The target is phosphohistidine phosphatase SixA from Bacteroidota: MAKTLYLMRHAQSVEKQAGQSDLDRELTPVGEKETFRMGAYLHREKINPDVIYTSSAVRAHATAKLLSDVIKFDVERIIPDEELAQASVRTFLEFITQLDDAYTSVMCIGHNPVISYVAEYLTGAEIGTLPTAGLVAMKLRVDSWQKADKACADVIFTISPAAIEGEQE

The starting design is an 84-residue minibinder: MTEAERLVEEYVEEREEEFREIVKDVIKNNPGADRVIIRSLAYDELLFEFAEDYDFDYTDELEDALFNAFRRFIKRLLDELLDQ

The predicted pose of the binder on its target:
Amino acid sequence: MAKTLYLMRHAQSVEKQAGQSDLDRELTPVGEKETFRMGAYLHREKINPDVIYTSSAVRAHATAKLLSDVIKFDVERIIPDEELAQASVRTFLEFITQLDDAYTSVMCIGHNPVISYVAEYLTGAEIGTLPTAGLVAMKLRVDSWQKADKACADVIFTISPAAIEGEQE
Amino acid sequence: MTEAERLVEEYVEEREEEFREIVKDVIKNNPGADRVIIRSLAYDELLFEFAEDYDFDYTDELEDALFNAFRRFIKRLLDELLDQ
Repeated sequence: MAKTLYLMRHAQSVEKQAGQSDLDRELTPVGEKETFRMGAYLHREKINPDVIYTSSAVRAHATAKLLSDVIKFDVERIIPDEELAQASVRTFLEFITQLDDAYTSVMCIGHNPVISYVAEYLTGAEIGTLPTAGLVAMKLRVDSWQKADKACADVIFTISPAAIEGEQE
Repeated sequence: MTEAERLVEEYVEEREEEFREIVKDVIKNNPGADRVIIRSLAYDELLFEFAEDYDFDYTDELEDALFNAFRRFIKRLLDELLDQ
């Protein structure tokens, strides 16, 4: 069965406060708006993944939760993962290869630069720098997550809060 | 270009020779690695150098500026070193 992968960067976050861990940085009001716009877009396009994996960083998990409200996604299917918070490109790719083949569509919410480089590795395309809340959708040409490797996927689309705003103007 | 992007681009230009050697070392230390893997590892090394030179507060804008500038430099250099 064809596999679809959505890679998304967390939305805009506050500056680190004195004495605060980077992992505890929260979304800004702008980041909340970014997430709403992305969710509205995904809902309109009828995109609803089987599961959402997210970095355990507060800003990534919050992005997933807000997004799920907008797309009517069951929050119990959001899976925070500490490895995604600290992943290298290699460990992120290993994570993808270990996804359950019962899932035909998976969304991962993570951090730059890793999320952007993983998108480039899997598609072979020049994706560039994903902006906050930016998303790349890709379709794998292989029939199992275990077979995911270099240039194994075609980009379906890329989208960002700014691109959505430009279309509505 | 944002002010942050302009400043990071200037930083890369000022350190170009040093950064070339760092990227060459990443290639040497990771034989057979895919170019995207090398770009990611090189980025980490350049970010480390930036963090040693500057005491800064992380923002998404600065992260983007760093990623944009370092990514362009690393890609250009890899094209020069590996596509000959």

The site on SixA has a helical face, including Val89, Pro113, Tyr117, Glu120 and Tyr121, and a polar region including Arg9, Arg25 and loop residues such as Ser13, Asn112 and Thr129. The binder's second helix lies against the helical face, while its third carries acidic residues toward the arginines and sets Phe67 between the two regions. All structures here are computed, so every effect on binding is a prediction and none is a measurement.

Trial 1 puts lysine in place of the binder's Arg15 and isoleucine in place of Leu41. The predicted effect is neutral. Neither position keeps contact with the target before or after, and both replacements conserve the character of the side chain. The starting design remains the current lead.

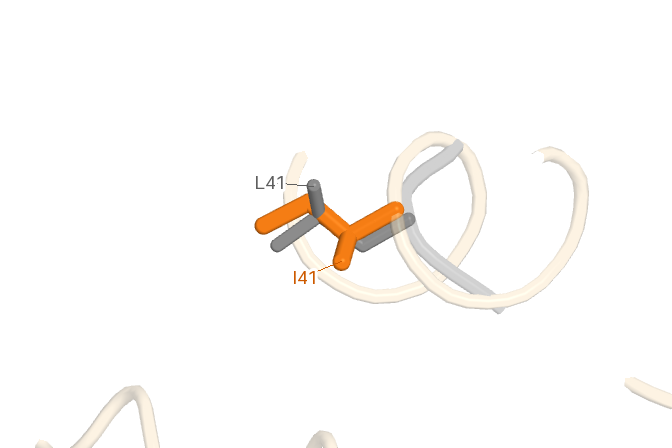
Isoleucine in place of Leu41, with no target residue near enough to draw; close-ups show the old side chain in gray, the new in orange and target residues in blue. These views use one predicted model apiece and draw its polar contacts as dashes; only those that persist from model to model count as bonds in the text.

In trial 2, glycine in place of the binder's loop residue Asp55 has a negative predicted effect. Neither residue has a lasting contact with SixA, so the contacts offer no explanation. Glycine may loosen the loop leading toward the third helix.

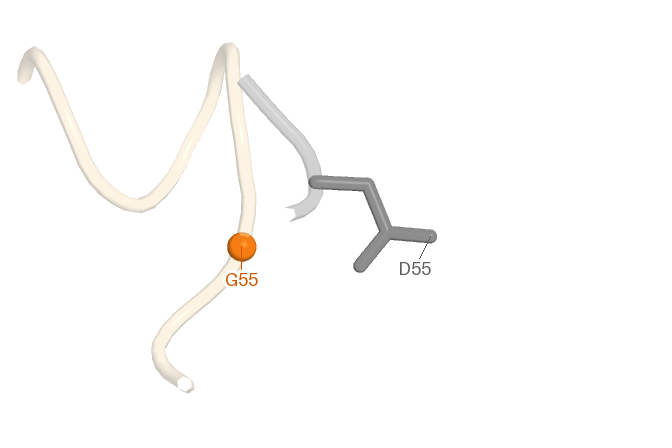
Glycine in place of Asp55, with no target residue close enough to draw.

Trial 3 combines lysine in place of Tyr58 with threonine in place of Asp64, and the predicted effect is strongly negative. The binder's Tyr58 only grazes the target's Glu15, Lys16 and Arg25, whereas Asp64 forms a salt bridge with Arg9. The variant cannot be placed on the target reliably. Removing an acid and adding a base near arginines are both plausible causes.

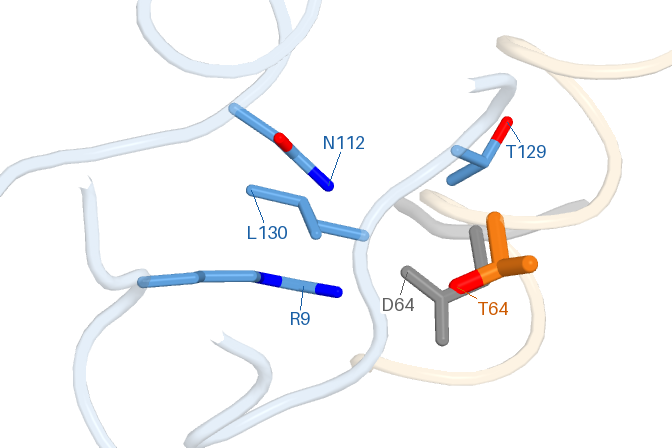
Threonine in place of Asp64, with target Arg9, Asn112, Thr129 and Leu130.

With alanine in place of Ser40 and proline in place of Glu63, trial 4 has a negative predicted effect. The binder's Ser40 rests on the target's Val89 and Tyr117; alanine just brushes Val89 and Tyr121. Proline gives up the salt bridges from Glu63 to the target's Arg9 and Arg25, and may distort the third helix. The whole binder shifts, so the cost is hard to assign.

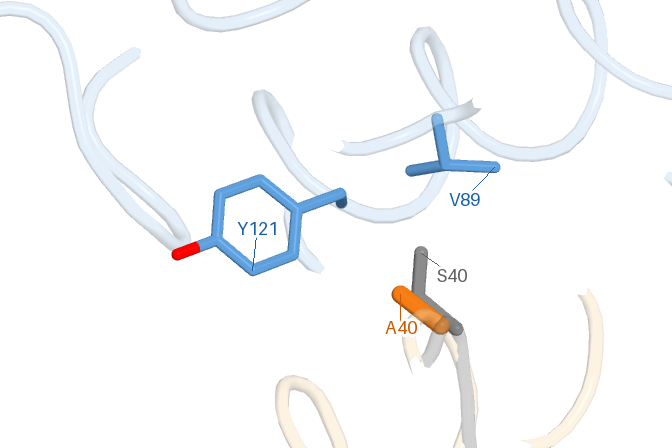
Alanine in place of Ser40 near target Val89 and Tyr121, with the old binder laid onto the new pose.

Trial 5 tests glutamine in place of Asp34 alone. The predicted effect is strongly negative. This binder loop residue packs against the target's Tyr121 and Lys150 and pairs with the lysine's charge. With the longer, neutral glutamine, no dependable binding arrangement emerges, suggesting that length, charge or both matter here.

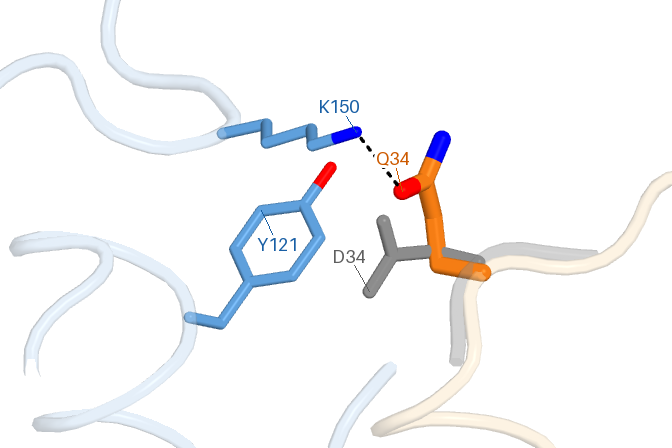
Glutamine in place of Asp34, with target Tyr121 and Lys150.

For trial 6, alanine in place of Asp57 and lysine in place of Glu63, the predicted effect is negative. Alanine removes a binder charge lying near the like-charged Glu15 of the target. Lysine finds a salt bridge with the target's Asp22, but faces Arg25 and Arg59, and the binder's Phe67 loses contact with target Asn112. Repulsion in this basic region probably outweighs the new pairing.

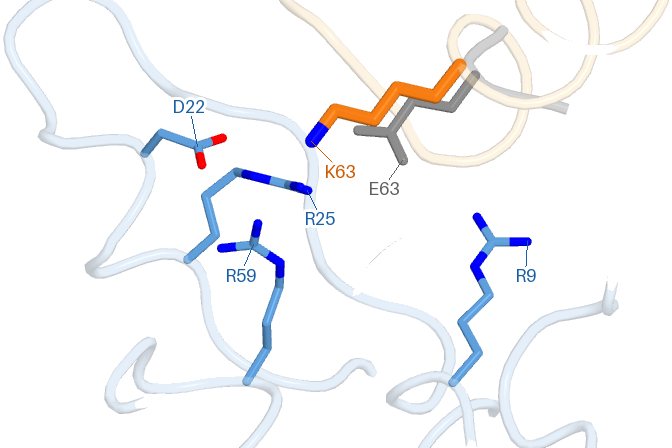
Lysine in place of Glu63, with target Arg9, Asp22, Arg25 and Arg59.

Leucine in place of Asn68, in trial 7, has a neutral predicted effect. The binder's third helix loses a hydrogen bond to the target's Thr129, and leucine makes no lasting contact in return. That bond appears dispensable, perhaps because water can satisfy the same groups.

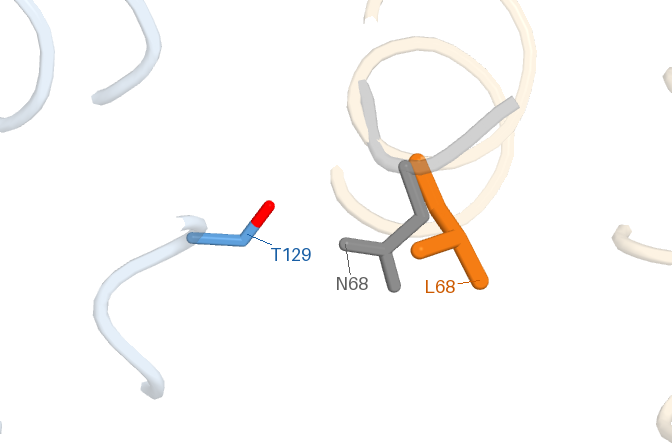
Leucine in place of Asn68, with target Thr129.

Trial 8 puts glutamine in place of Asp57, and the predicted effect is again neutral. The binder loop no longer holds a negative charge beside the target's Glu15, and glutamine lightly touches Lys16. The apparent repulsion seems to cost little, as is common for charges on flexible loops.

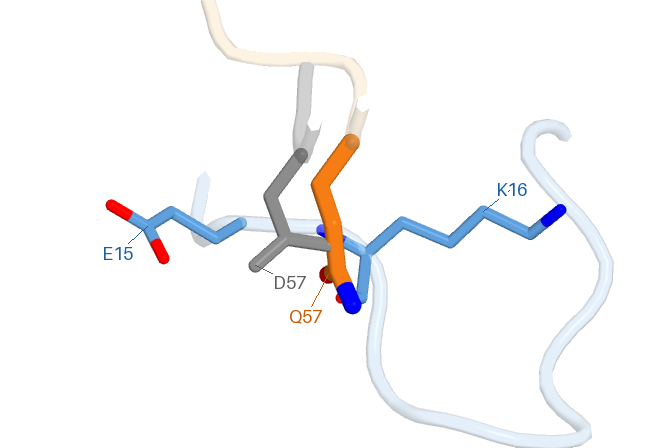
Glutamine in place of Asp57, with target Glu15 and Lys16.

Trial 9 pairs glutamine in place of Glu63 with threonine in place of Lys75. Here the predicted effect is negative. Glutamine trades the salt bridges with the target's Arg9 and Arg25 for a hydrogen bond to the backbone of Asn112, while threonine loses a faint contact with Glu126. The binder's Ile37 and Phe67 also lose packing. The missing acid is a likely cause, though it is not tested separately. The starting design still leads.

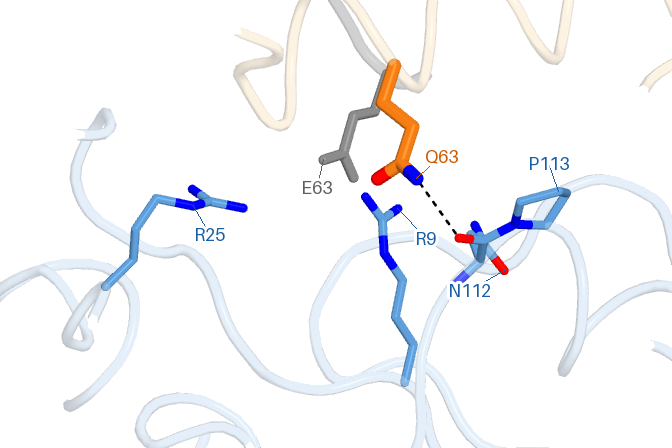
Glutamine in place of Glu63, with target Arg9, Arg25, Asn112 and Pro113.

Trial 10 introduces histidine in place of Tyr43 and lysine in place of Glu52, with a positive predicted effect. On the binder's second helix, Tyr43 packs on the target's Pro113. Histidine keeps that contact and adds packing and a hydrogen bond with Tyr117, although binder Ile37 leaves target Val89. The smaller, polar ring may fit better, but Lys52 could contribute despite making no steady contact. Both replacements pass into the current lead.

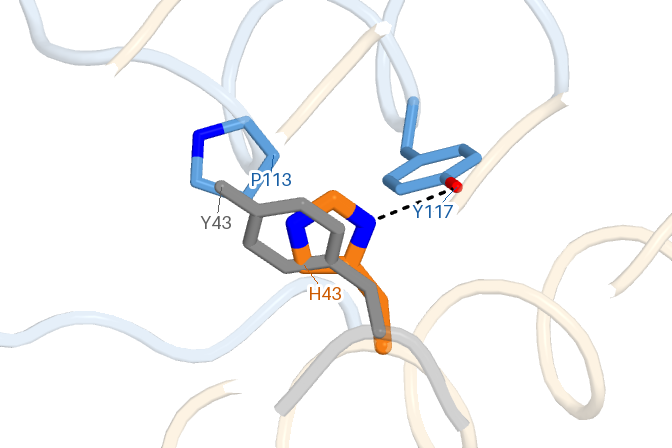
Histidine in place of Tyr43, with target Pro113 and Tyr117.

In trial 11, tryptophan in place of Arg39 and lysine in place of Asp64 give a strongly negative predicted effect. Tryptophan packs on the target's Tyr117 as arginine does, but cannot form its salt bridge with Glu120. Lysine abandons the bridge to the target's Arg9 and rests on Thr129, while the binder's Asp60 loses its hold on target Ser13 and Thr132. Either broken charge pair could be responsible.

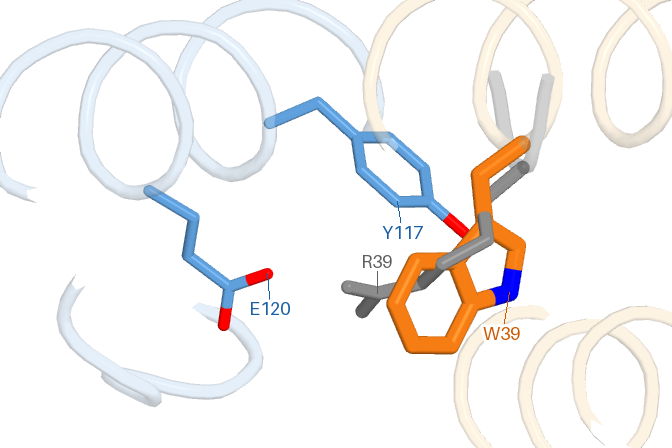
Tryptophan in place of Arg39, with target Tyr117 and Glu120.

The predicted effect of trial 12, phenylalanine in place of His43 with glutamine in place of Glu63, is negative. Phenylalanine retains the target's Pro113 but neither packs on Tyr117 nor can hydrogen-bond to it. Glutamine merely skims the target's Arg9 and Arg25. Each replacement removes polar interactions, and their shares of the loss are unresolved.

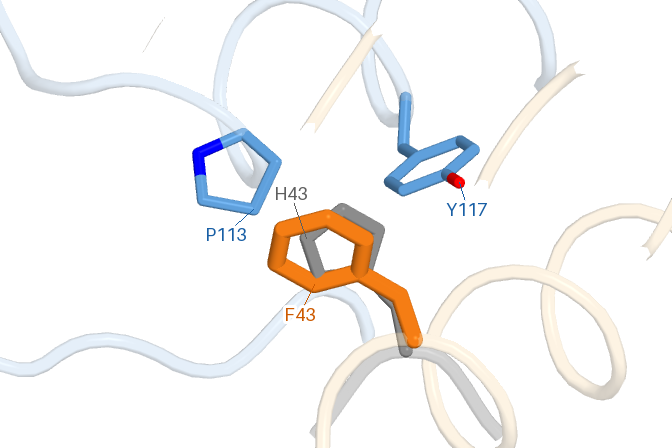
Phenylalanine in place of His43, with target Pro113 and Tyr117.

Trial 13 puts arginine in place of Asn68 and leucine in place of Ile74, both on the binder's third helix. The predicted effect is positive. Arginine packs on the target's Thr129 where asparagine makes a hydrogen bond, and leucine just reaches Tyr117, which isoleucine does not. Elsewhere the binder's Asn30, Arg71 and Lys75 gain a hydrogen bond to target Arg90, packing on Gly128 and a salt bridge with Glu126, respectively. The pair may seat the binder better, and this variant becomes the current lead.

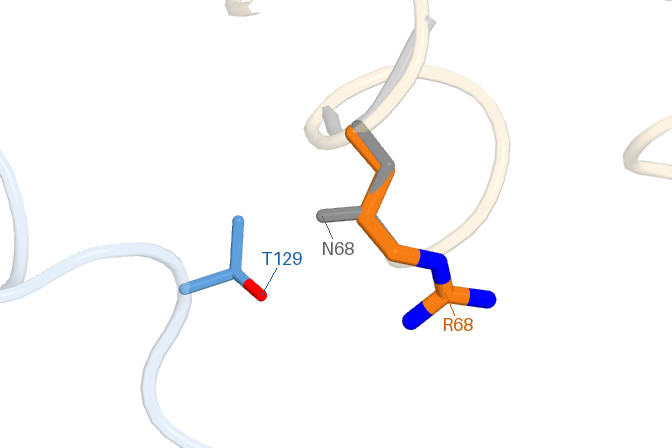
Arginine in place of Asn68, with target Thr129.

Trial 14 restores tyrosine in place of His43 and adds lysine in place of Arg68, for a strongly negative predicted effect. Tyrosine keeps the target's Pro113 but loses Tyr117, while lysine still packs on Thr129. The binder's Asn30 and Glu63 lose their contacts with target Arg90 and Asn112. This fits a preference for histidine at position 43, though the lysine may share the cost.

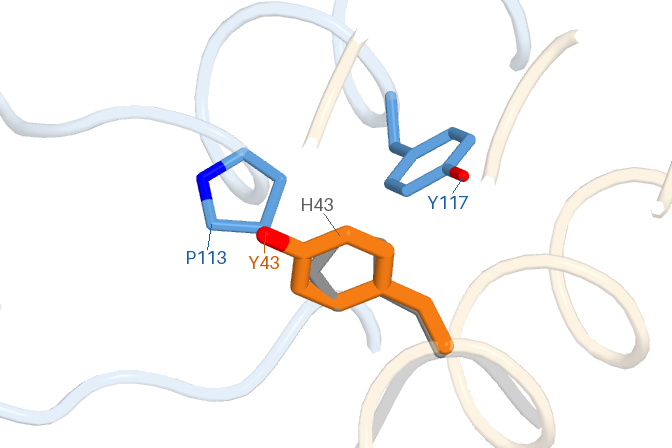
Tyrosine in place of His43, with target Pro113 and Tyr117.

With glutamate in place of Asp34 and glutamine in place of Glu63, the predicted effect in trial 15 is strongly negative. Glutamate preserves the charge yet leaves the target's Tyr121 and Lys150, only grazing Gly124. Glutamine stays on the target's Asn112 but loses the Arg9 salt bridge. The binder shifts, drawing its Val36 off target Tyr117 and Tyr121. Together with trial 5, this suggests that position 34 needs aspartate's short reach, although the change at 63 clouds the comparison.

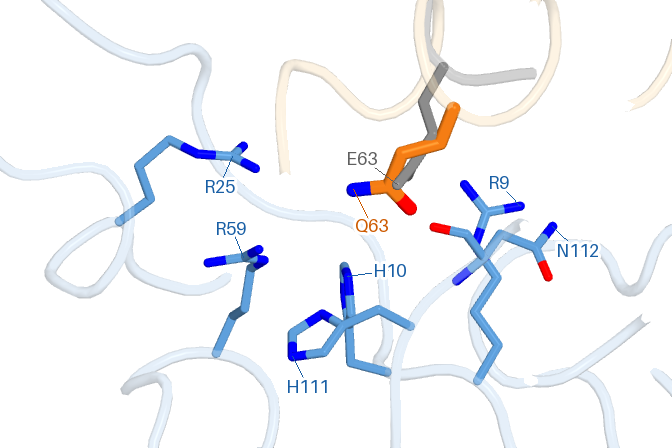
Glutamine in place of Glu63, with target residues including Arg9, Arg25 and Asn112.

Trial 16 tests methionine in place of Tyr58 alone, and the predicted effect is positive. In this binder loop, tyrosine only brushes the target's Arg25; methionine brushes Arg25 and Asp22. Such faint contacts do not account for the gain, though a flexible, uncharged side chain may settle more easily here. Met58 joins the current lead.

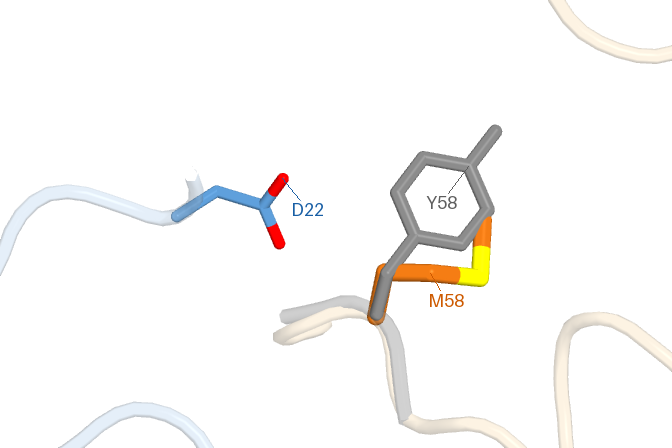
Methionine in place of Tyr58, with target Asp22.

In trial 17, leucine in place of Phe67 and lysine in place of Arg71 have a negative predicted effect. Leucine keeps the target's Asn112, Pro113 and Thr129 but no longer reaches Ser116 or Tyr117. Lysine retains the salt bridge with the target's Glu120 and hydrogen-bonds to the Gly128 backbone, but loses the bridge to Glu126. The smaller side chains seem to cover this surface less fully, despite polar contacts regained by the binder's Asp34 and His43.

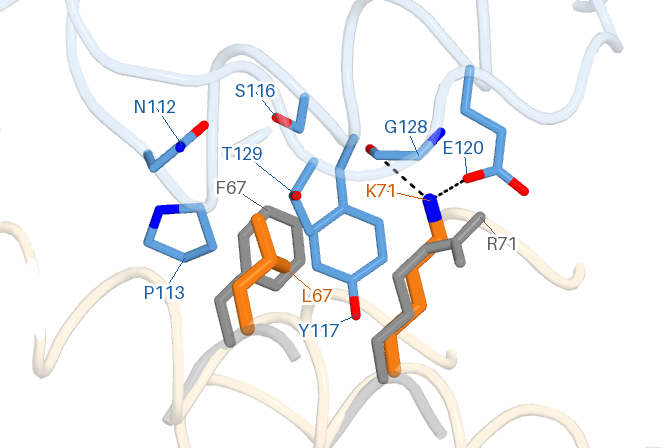
Leucine in place of Phe67 and lysine in place of Arg71, with target residues including Ser116, Tyr117, Glu120 and Gly128.

The best design overall is that of trial 16, carrying His43, Lys52, Met58, Arg68 and Leu74. It is predicted to be far better than the start, and its interface is modeled with confidence.

Its sequence is: MTEAERLVEEYVEEREEEFREIVKDVIKNNPGADRVIIRSLAHDELLFEFAKDYDFDMTDELEDALFRAFRRFLKRLLDELLDQ

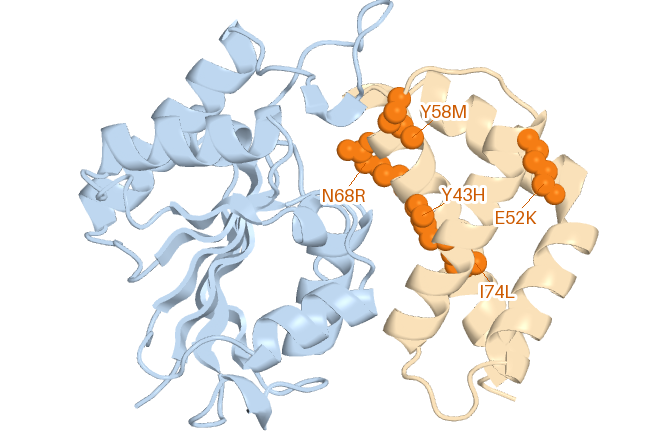
The final complex, with the target pale blue, the binder pale orange and the side chains that differ from the start as orange spheres.

The predictions favor a binder that matches the charges on both sides of SixA's site and packs closely between them. Acids at binder positions 60, 63 and 64 meet the target's Arg25 and Arg9. Every variant lacking the acid at 63 or 64 fares worse, although each carries a second replacement. On the other side, the binder's Arg39, Arg71 and Lys75 meet the target's Glu120 and Glu126.

Between these charges, the models favor the broad ring of binder Phe67 across target Pro113, Ser116 and Tyr117, with histidine at 43 reaching both Pro113 and Tyr117. The binder's Val36, Ile37 and Ser40 cover the target's Val89, Tyr117 and Tyr121, and the short Asp34 is best kept beside Tyr121. Methionine is favored over tyrosine at binder position 58, and arginine at 68 is favored in company with leucine at 74, while position 57 tolerates glutamine. The changes to avoid, on these predictions, are lysine facing the target's arginines, a longer side chain at 34, proline at 63 and glycine at 55.